User: The target is the molybdopterin synthase sulfur carrier subunit from a Chloroflexota bacterium, and the binder is a 67-residue minibinder.

Target: MSTKIKIPTPLRRHTNGLSTIEIAANENVRDTLCTLTAQYPTIGERLFDSRGQVKSHINIFLNNEDIRFLNGLETNVQDGDTVALLPALAGG

Starting binder: SRKVEELISFIRKYMDDEETRYFLSVVREIAENGDEEAFRKLVNSLSSFFSDEGEEEAREILSEILQ

Predicted structure:
Amino acid sequence: MSTKIKIPTPLRRHTNGLSTIEIAANENVRDTLCTLTAQYPTIGERLFDSRGQVKSHINIFLNNEDIRFLNGLETNVQDGDTVALLPALAGG
Amino acid sequence: SRKVEELISFIRKYMDDEETRYFLSVVREIAENGDEEAFRKLVNSLSSFFSDEGEEEAREILSEILQ
Repeated sequence: MSTKIKIPTPLRRHTNGLSTIEIAANENVRDTLCTLTAQYPTIGERLFDSRGQVKSHINIFLNNEDIRFLNGLETNVQDGDTVALLPALAGG
Repeated sequence: SRKVEELISFIRKYMDDEETRYFLSVVREIAENGDEEAFRKLVNSLSSFFSDEGEEEAREILSEILQ
């Protein structure tokens, strides 16, 4: 079981240049991101603030849907899903 | 509009093909709606994404687009 995480170009220096990372499927988006940062620790400081919240300039999409219109970081993730990290537009 | 064209050029230079397709569609929508606030926020968000050491040129281009 795996989930793909799409890494935007400016952050790929933190994932060894990889644009897509396959990781073991987790139950939700939060756990999926935590697994990513466990494998690539320096991306964590670019994704999360000191309180553990996703930084405001980052939007997260699950299968092309903005998770802010789903359940946020608690949105369920299934095998074969794709999580994308993108610059925030207007906060939605 | 010159600022929109500059942002499109930036996106094509600094992003891959999939990202470019996505952001060009976003920029077109912003331009069609005349939404200057959304344009400014997008440029600022991109600047935050290019915040590592060695990305000063990208941030300078984005800053000039906002002026």

What is the site like?

Expert: On the target, a helical stretch from T9 to H14 joins R46 to form a positively charged flank. Beside it lie nonpolar residues such as P8, I58, L86 and P87, a loop carrying K55 and H57, and the tail running through A88, L89 and A90. The binder meets this surface with its second and third helices and neighboring loops. All structures and effects here are computed, and none is confirmed by experiment.

User: What does S45Y do?

Expert: S45Y is predicted to weaken binding sharply. In the binder's third helix, S45 rests against target P87 and hydrogen bonds to the backbone of target A88. The mutant has no reliably modelled binding position, so its contacts are unknown, but tyrosine may be too bulky this close to the target backbone. The starting binder remains the parent sequence, the best so far and the base for each new mutant.

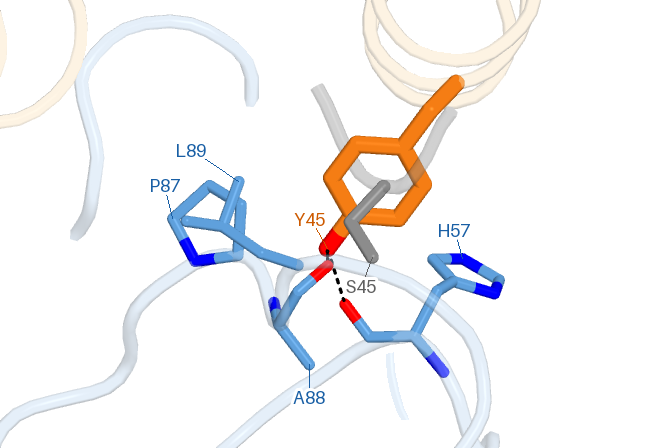
Binder S45Y near target H57, P87, A88 and L89, with the old side chain gray, the new one orange and target residues blue. The close-ups each come from a single predicted structure, whose polar contacts are dashed; the discussion ignores those that don't recur across predictions.

User: And S48W?

Expert: With S48W, predicted binding is improved. The binder's serine touches target H57 and makes a backbone hydrogen bond to target R46. Tryptophan keeps both and also lies against target R46, K55 and I58. Its broad ring probably covers surface that serine cannot reach, outweighing a lost salt bridge between binder E55 and target R13. S48W enters the parent sequence.

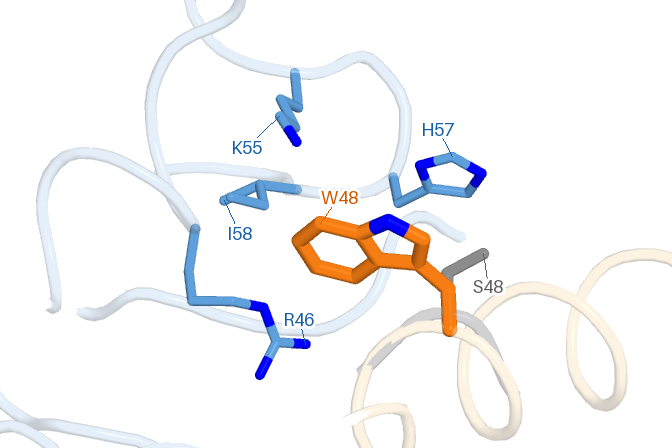
Binder S48W with target R46, K55, H57 and I58.

User: What about D52E?

Expert: D52E is predicted to strengthen binding and is kept. In the loop after the binder's third helix, aspartate touches target R13, hydrogen bonds to target H14 and pairs with target R46. Glutamate retains these, lies against all three and adds a salt bridge to R13, suggesting that the extra carbon lets its charge reach both arginines. Binder E55 regains its bridge to target R13, while binder F49 loses its backbone hydrogen bond to target R46.

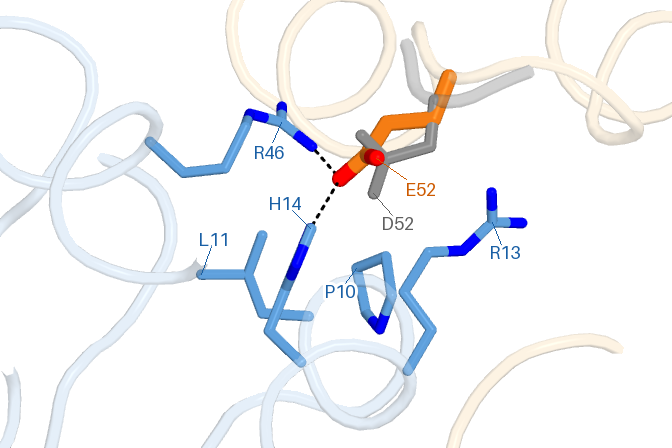
Binder D52E with target R13, H14 and R46.

User: How does L42F fare?

Expert: L42F leaves predicted binding essentially unchanged, so the parent sequence keeps leucine. Either side chain at this third-helix position touches target L89. The ring finds no new partner, and binder Y22 loses its own contact with that leucine.

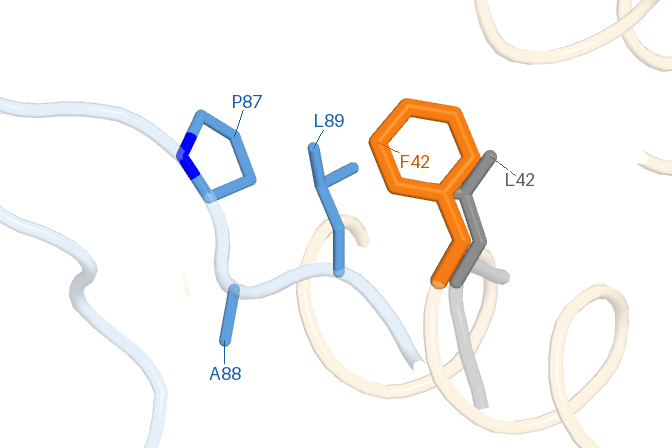
Binder L42F beside target P87, A88 and L89.

User: What happens with M15A?

Expert: Predicted binding is greatly reduced by M15A, and methionine stays. This binder loop residue only grazes target T9 in either form, so its direct contacts do not explain the drop. The binder does shift: its F23 and A38 lose contact with target L86 and A90, and its W48 loses the hydrogen bond to target R46, although its Y22 and E53 gain contacts. Methionine may help set the binder's shape or orientation.

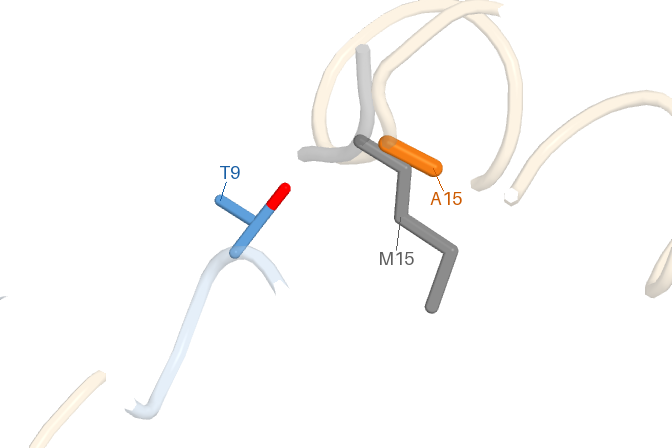
Binder M15A near target T9.

User: What about V26H/S45N together?

Expert: V26H/S45N improves predicted binding, and both join the parent sequence. In the binder's second helix, H26 touches target L89 as valine does. Binder N45 trades serine's packing against target P87 and A88 for contact with target H57, and hydrogen bonds to the backbones of both H57 and A88. Binder Y22 also reaches target F61. An amide seems suited to linking two stretches of backbone, but neither mutation can be credited alone.

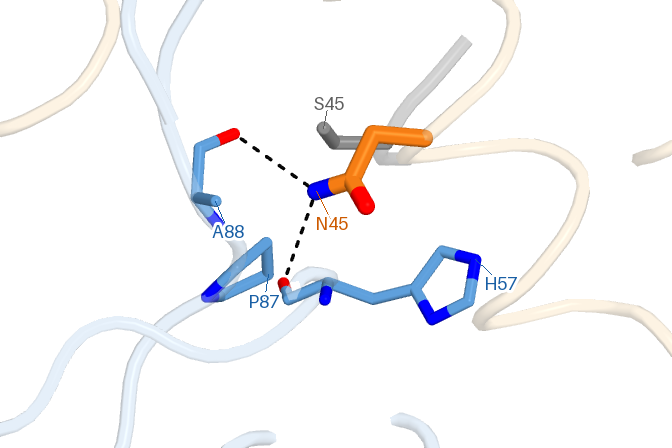
Binder S45N with target H57, P87 and A88.

User: And K41S/W48K?

Expert: K41S/W48K is predicted to weaken binding, so neither is kept. In the binder's third helix, S41 sits against target A90, which lysine only brushes. Binder K48 retains just target H57 among tryptophan's partners, and binder E52 exchanges its salt bridge with target R13 for one with target K55. Losing the ring is a plausible cause, though this pair alone cannot separate the two effects.

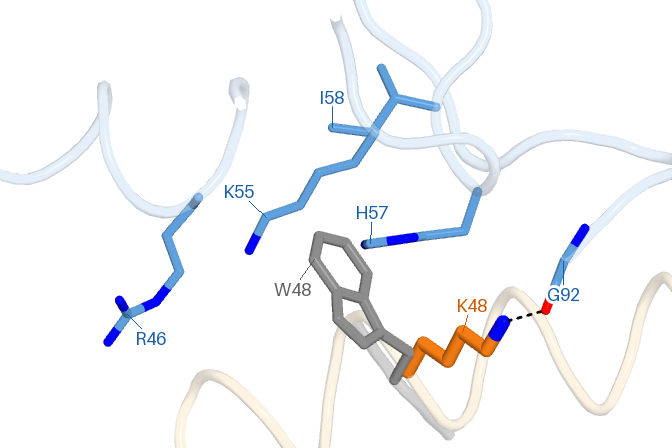
Binder W48K from the double mutant, with target R46, K55, H57 and I58.

User: What does F23S/L42F do?

Expert: F23S/L42F reduces predicted binding, and the parent sequence stands. F23, in the binder's second helix, covers target P87 and L89, whereas serine hardly reaches P87. Binder F42 adds contact with target A88, but binder E19 loses its salt bridge to target R12 and binder W48 loses some packing. Since L42F is neutral in an earlier parent sequence, removing the ring at 23 is the likelier cause, though that is not isolated.

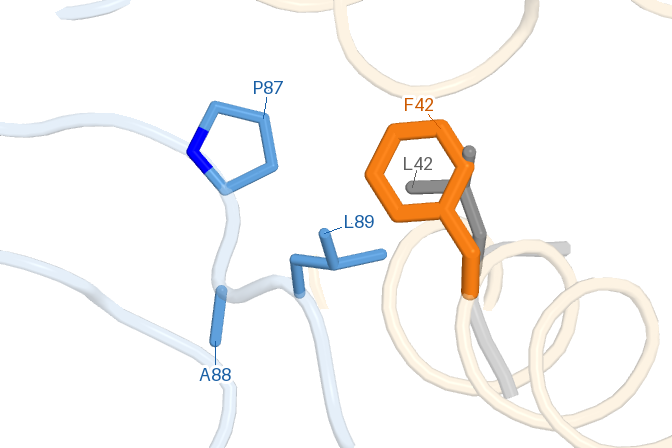
Binder L42F from the double mutant, with target P87, A88 and L89.

User: How about E18F?

Expert: Predicted binding is about unchanged with E18F, which is not carried forward. Glutamate in the binder's second helix forms a salt bridge with target K6, while phenylalanine lies against target K6, A84 and L86. The nonpolar contact appears to roughly repay the lost charge pair.

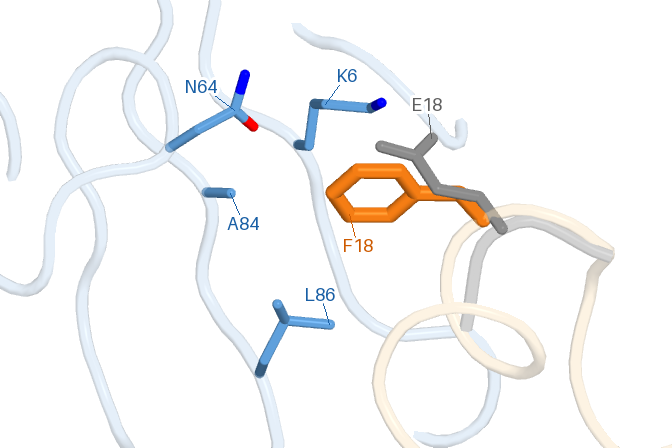
Binder E18F with target K6, N64, A84 and L86.

User: What does W48K do by itself?

Expert: Alone, W48K is predicted to weaken binding greatly, so tryptophan stays. Lysine again touches only target H57, giving up target R46, K55 and I58, and binder E52 again switches from target R13 to K55. A slim, positive side chain probably suits this broad, positive patch poorly. The double mutant suffers less on the same parent sequence, suggesting that K41S offsets part of the loss.

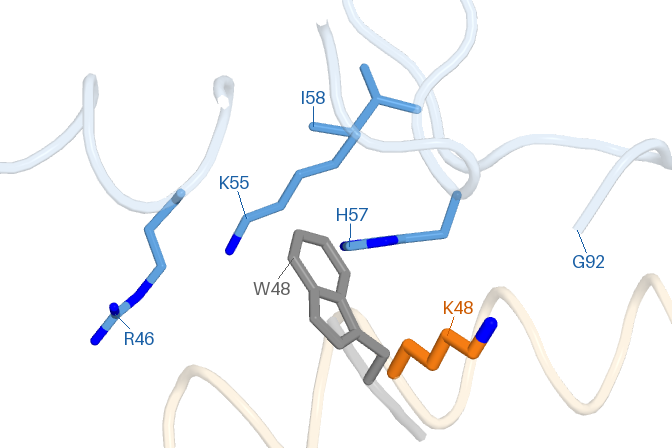
Binder W48K with target R46, K55, H57 and I58.

User: And F50I?

Expert: F50I strongly reduces predicted binding and is dropped. Both side chains touch target P10 from the binder's loop, but nearby binder E52 loses its salt bridge to target R13 and its hydrogen bond to target H14. Phenylalanine may hold the loop in a shape that the shorter, branched isoleucine cannot support.

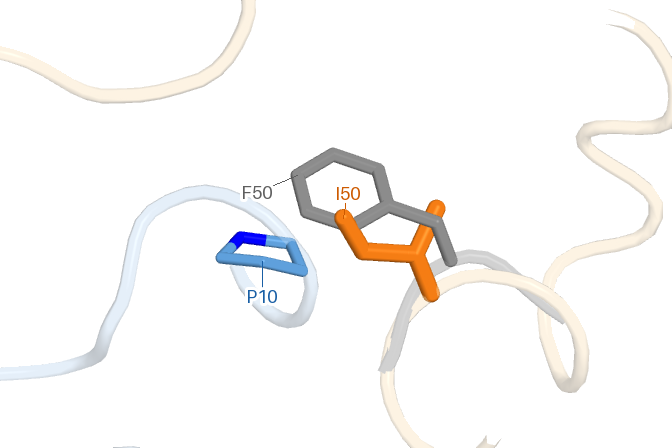
Binder F50I beside target P10.

User: What happens with K41Y?

Expert: With K41Y, predicted binding is greatly improved. Where lysine only skims target A90, tyrosine lies along target L89, A90 and G91. Binder H26 gains a hydrogen bond to the backbone of target L89, and binder M15 and Y22 pick up target P10 and P87 respectively, though binder F49 leaves target P8. A flat ring plausibly gives the small tail residues a surface to settle on. K41Y joins the parent sequence.

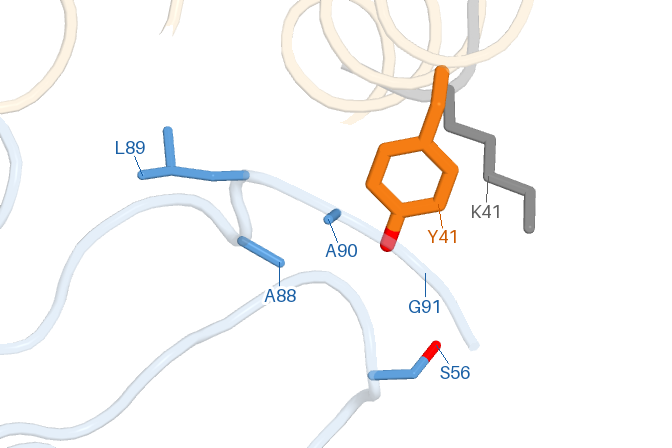
Binder K41Y with target A88, L89, A90 and G91.

User: How does D16E/W48S fare?

Expert: D16E/W48S is predicted to weaken binding severely, and neither is retained. In the parent sequence, loop residue D16 pairs with target R12, and W48 spans target R46, K55, H57 and I58. The mutant cannot be placed on the target with confidence. The result fits the earlier preference for tryptophan over serine, but the share due to D16E is unknown.

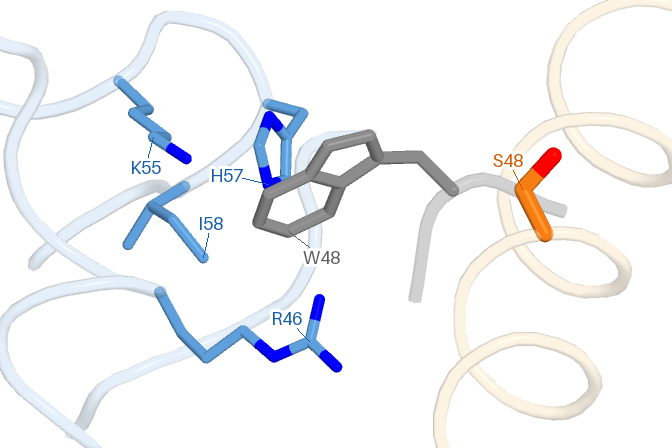
Binder W48S with target R46, K55, H57 and I58.

User: What about F49M?

Expert: Predicted binding is much reduced with F49M, so phenylalanine remains. From the end of the binder's third helix, its ring contacts target P10, L11, H57, I58 and P87. Methionine loses H57 and I58, and binder Y22 loses hydrogen bonds to target N59 and P87. New hydrogen bonds to target R46 apparently do not compensate. A rigid ring probably fills this largely nonpolar hollow better than a flexible chain.

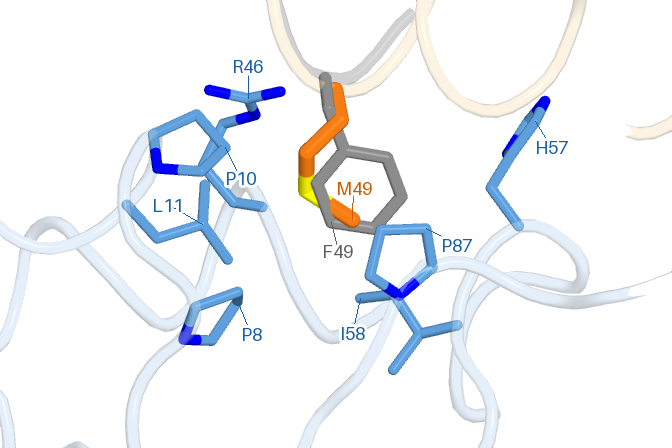
Binder F49M among target P10, L11, R46, H57, I58 and P87.

User: And H26F?

Expert: H26F is predicted to weaken binding by a wide margin and is set aside. The binder's histidine both touches target L89 and hydrogen bonds to its backbone. Phenylalanine has no ring nitrogen to make that bond, which may explain the loss, but the mutant's placement is too uncertain to show contacts.

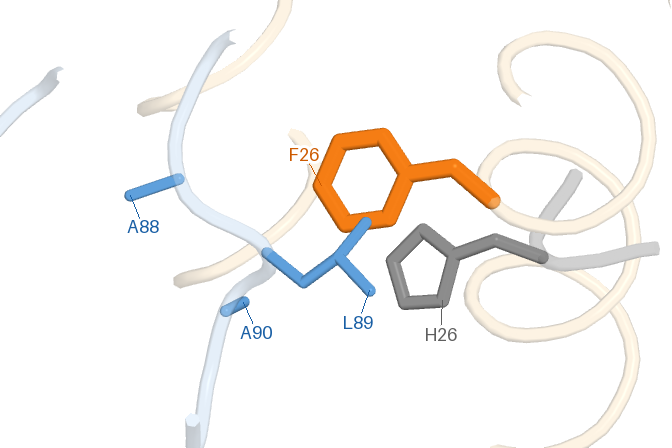
Binder H26F near target A88, L89 and A90.

User: What does E52L do?

Expert: E52L sharply reduces predicted binding, and the parent sequence keeps glutamate. Leucine touches target R46 and makes a backbone hydrogen bond to it, but forfeits the salt bridges to target R13 and R46 and the hydrogen bond to target H14. Binder M15, Y22 and W48 also lose some packing. Together with D52E, this suggests that both negative charge and reach matter here.

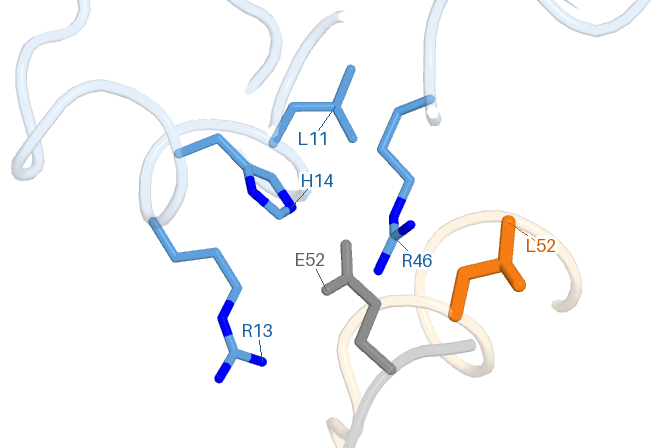
Binder E52L with target L11, R13, H14 and R46.

User: Which design comes out best overall?

Expert: It is V26H/K41Y/S45N/S48W/D52E, whose predicted binding is greatly improved over the start, with a confidently modelled interface.

Final binder: SRKVEELISFIRKYMDDEETRYFLSHVREIAENGDEEAFRYLVNNLSWFFSEEGEEEAREILSEILQ

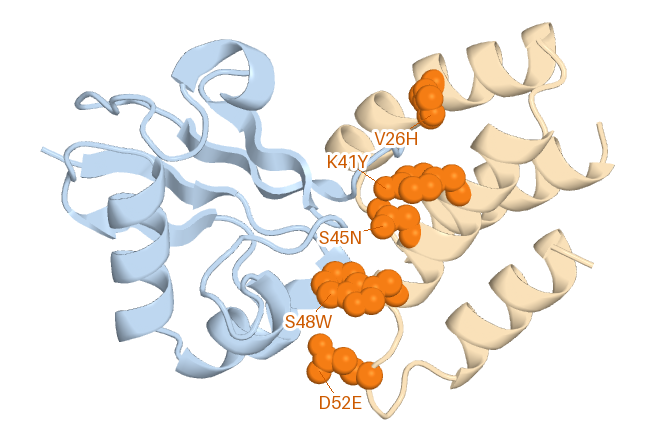
The whole final complex, with the target pale blue, the binder pale orange and side chains that differ from the start as orange spheres.

User: What does this target want from a binder?

Expert: The predictions favor aromatic side chains along the binder's third helix: Y41 against the target's tail, W48 across target R46, K55, H57 and I58, and F49 between target P10, I58 and P87. They also favor glutamate at binder 52, long enough to pair with target R13 and R46. Exposed target backbone appears to suit hydrogen-bonding side chains, with binder H26 and N45 favored as a pair. Binder M15 and F50 seem to support the arrangement, and binder F23 probably adds useful nonpolar cover.

Phenylalanine at binder 18 or 42 brings no predicted gain. On the binder, the predictions argue against a bulky ring at 45, a small or positive residue at 48, a nonpolar ring at 26, removing the charge at 52, and trimming 15, 49 or 50, even when the replacement is still hydrophobic.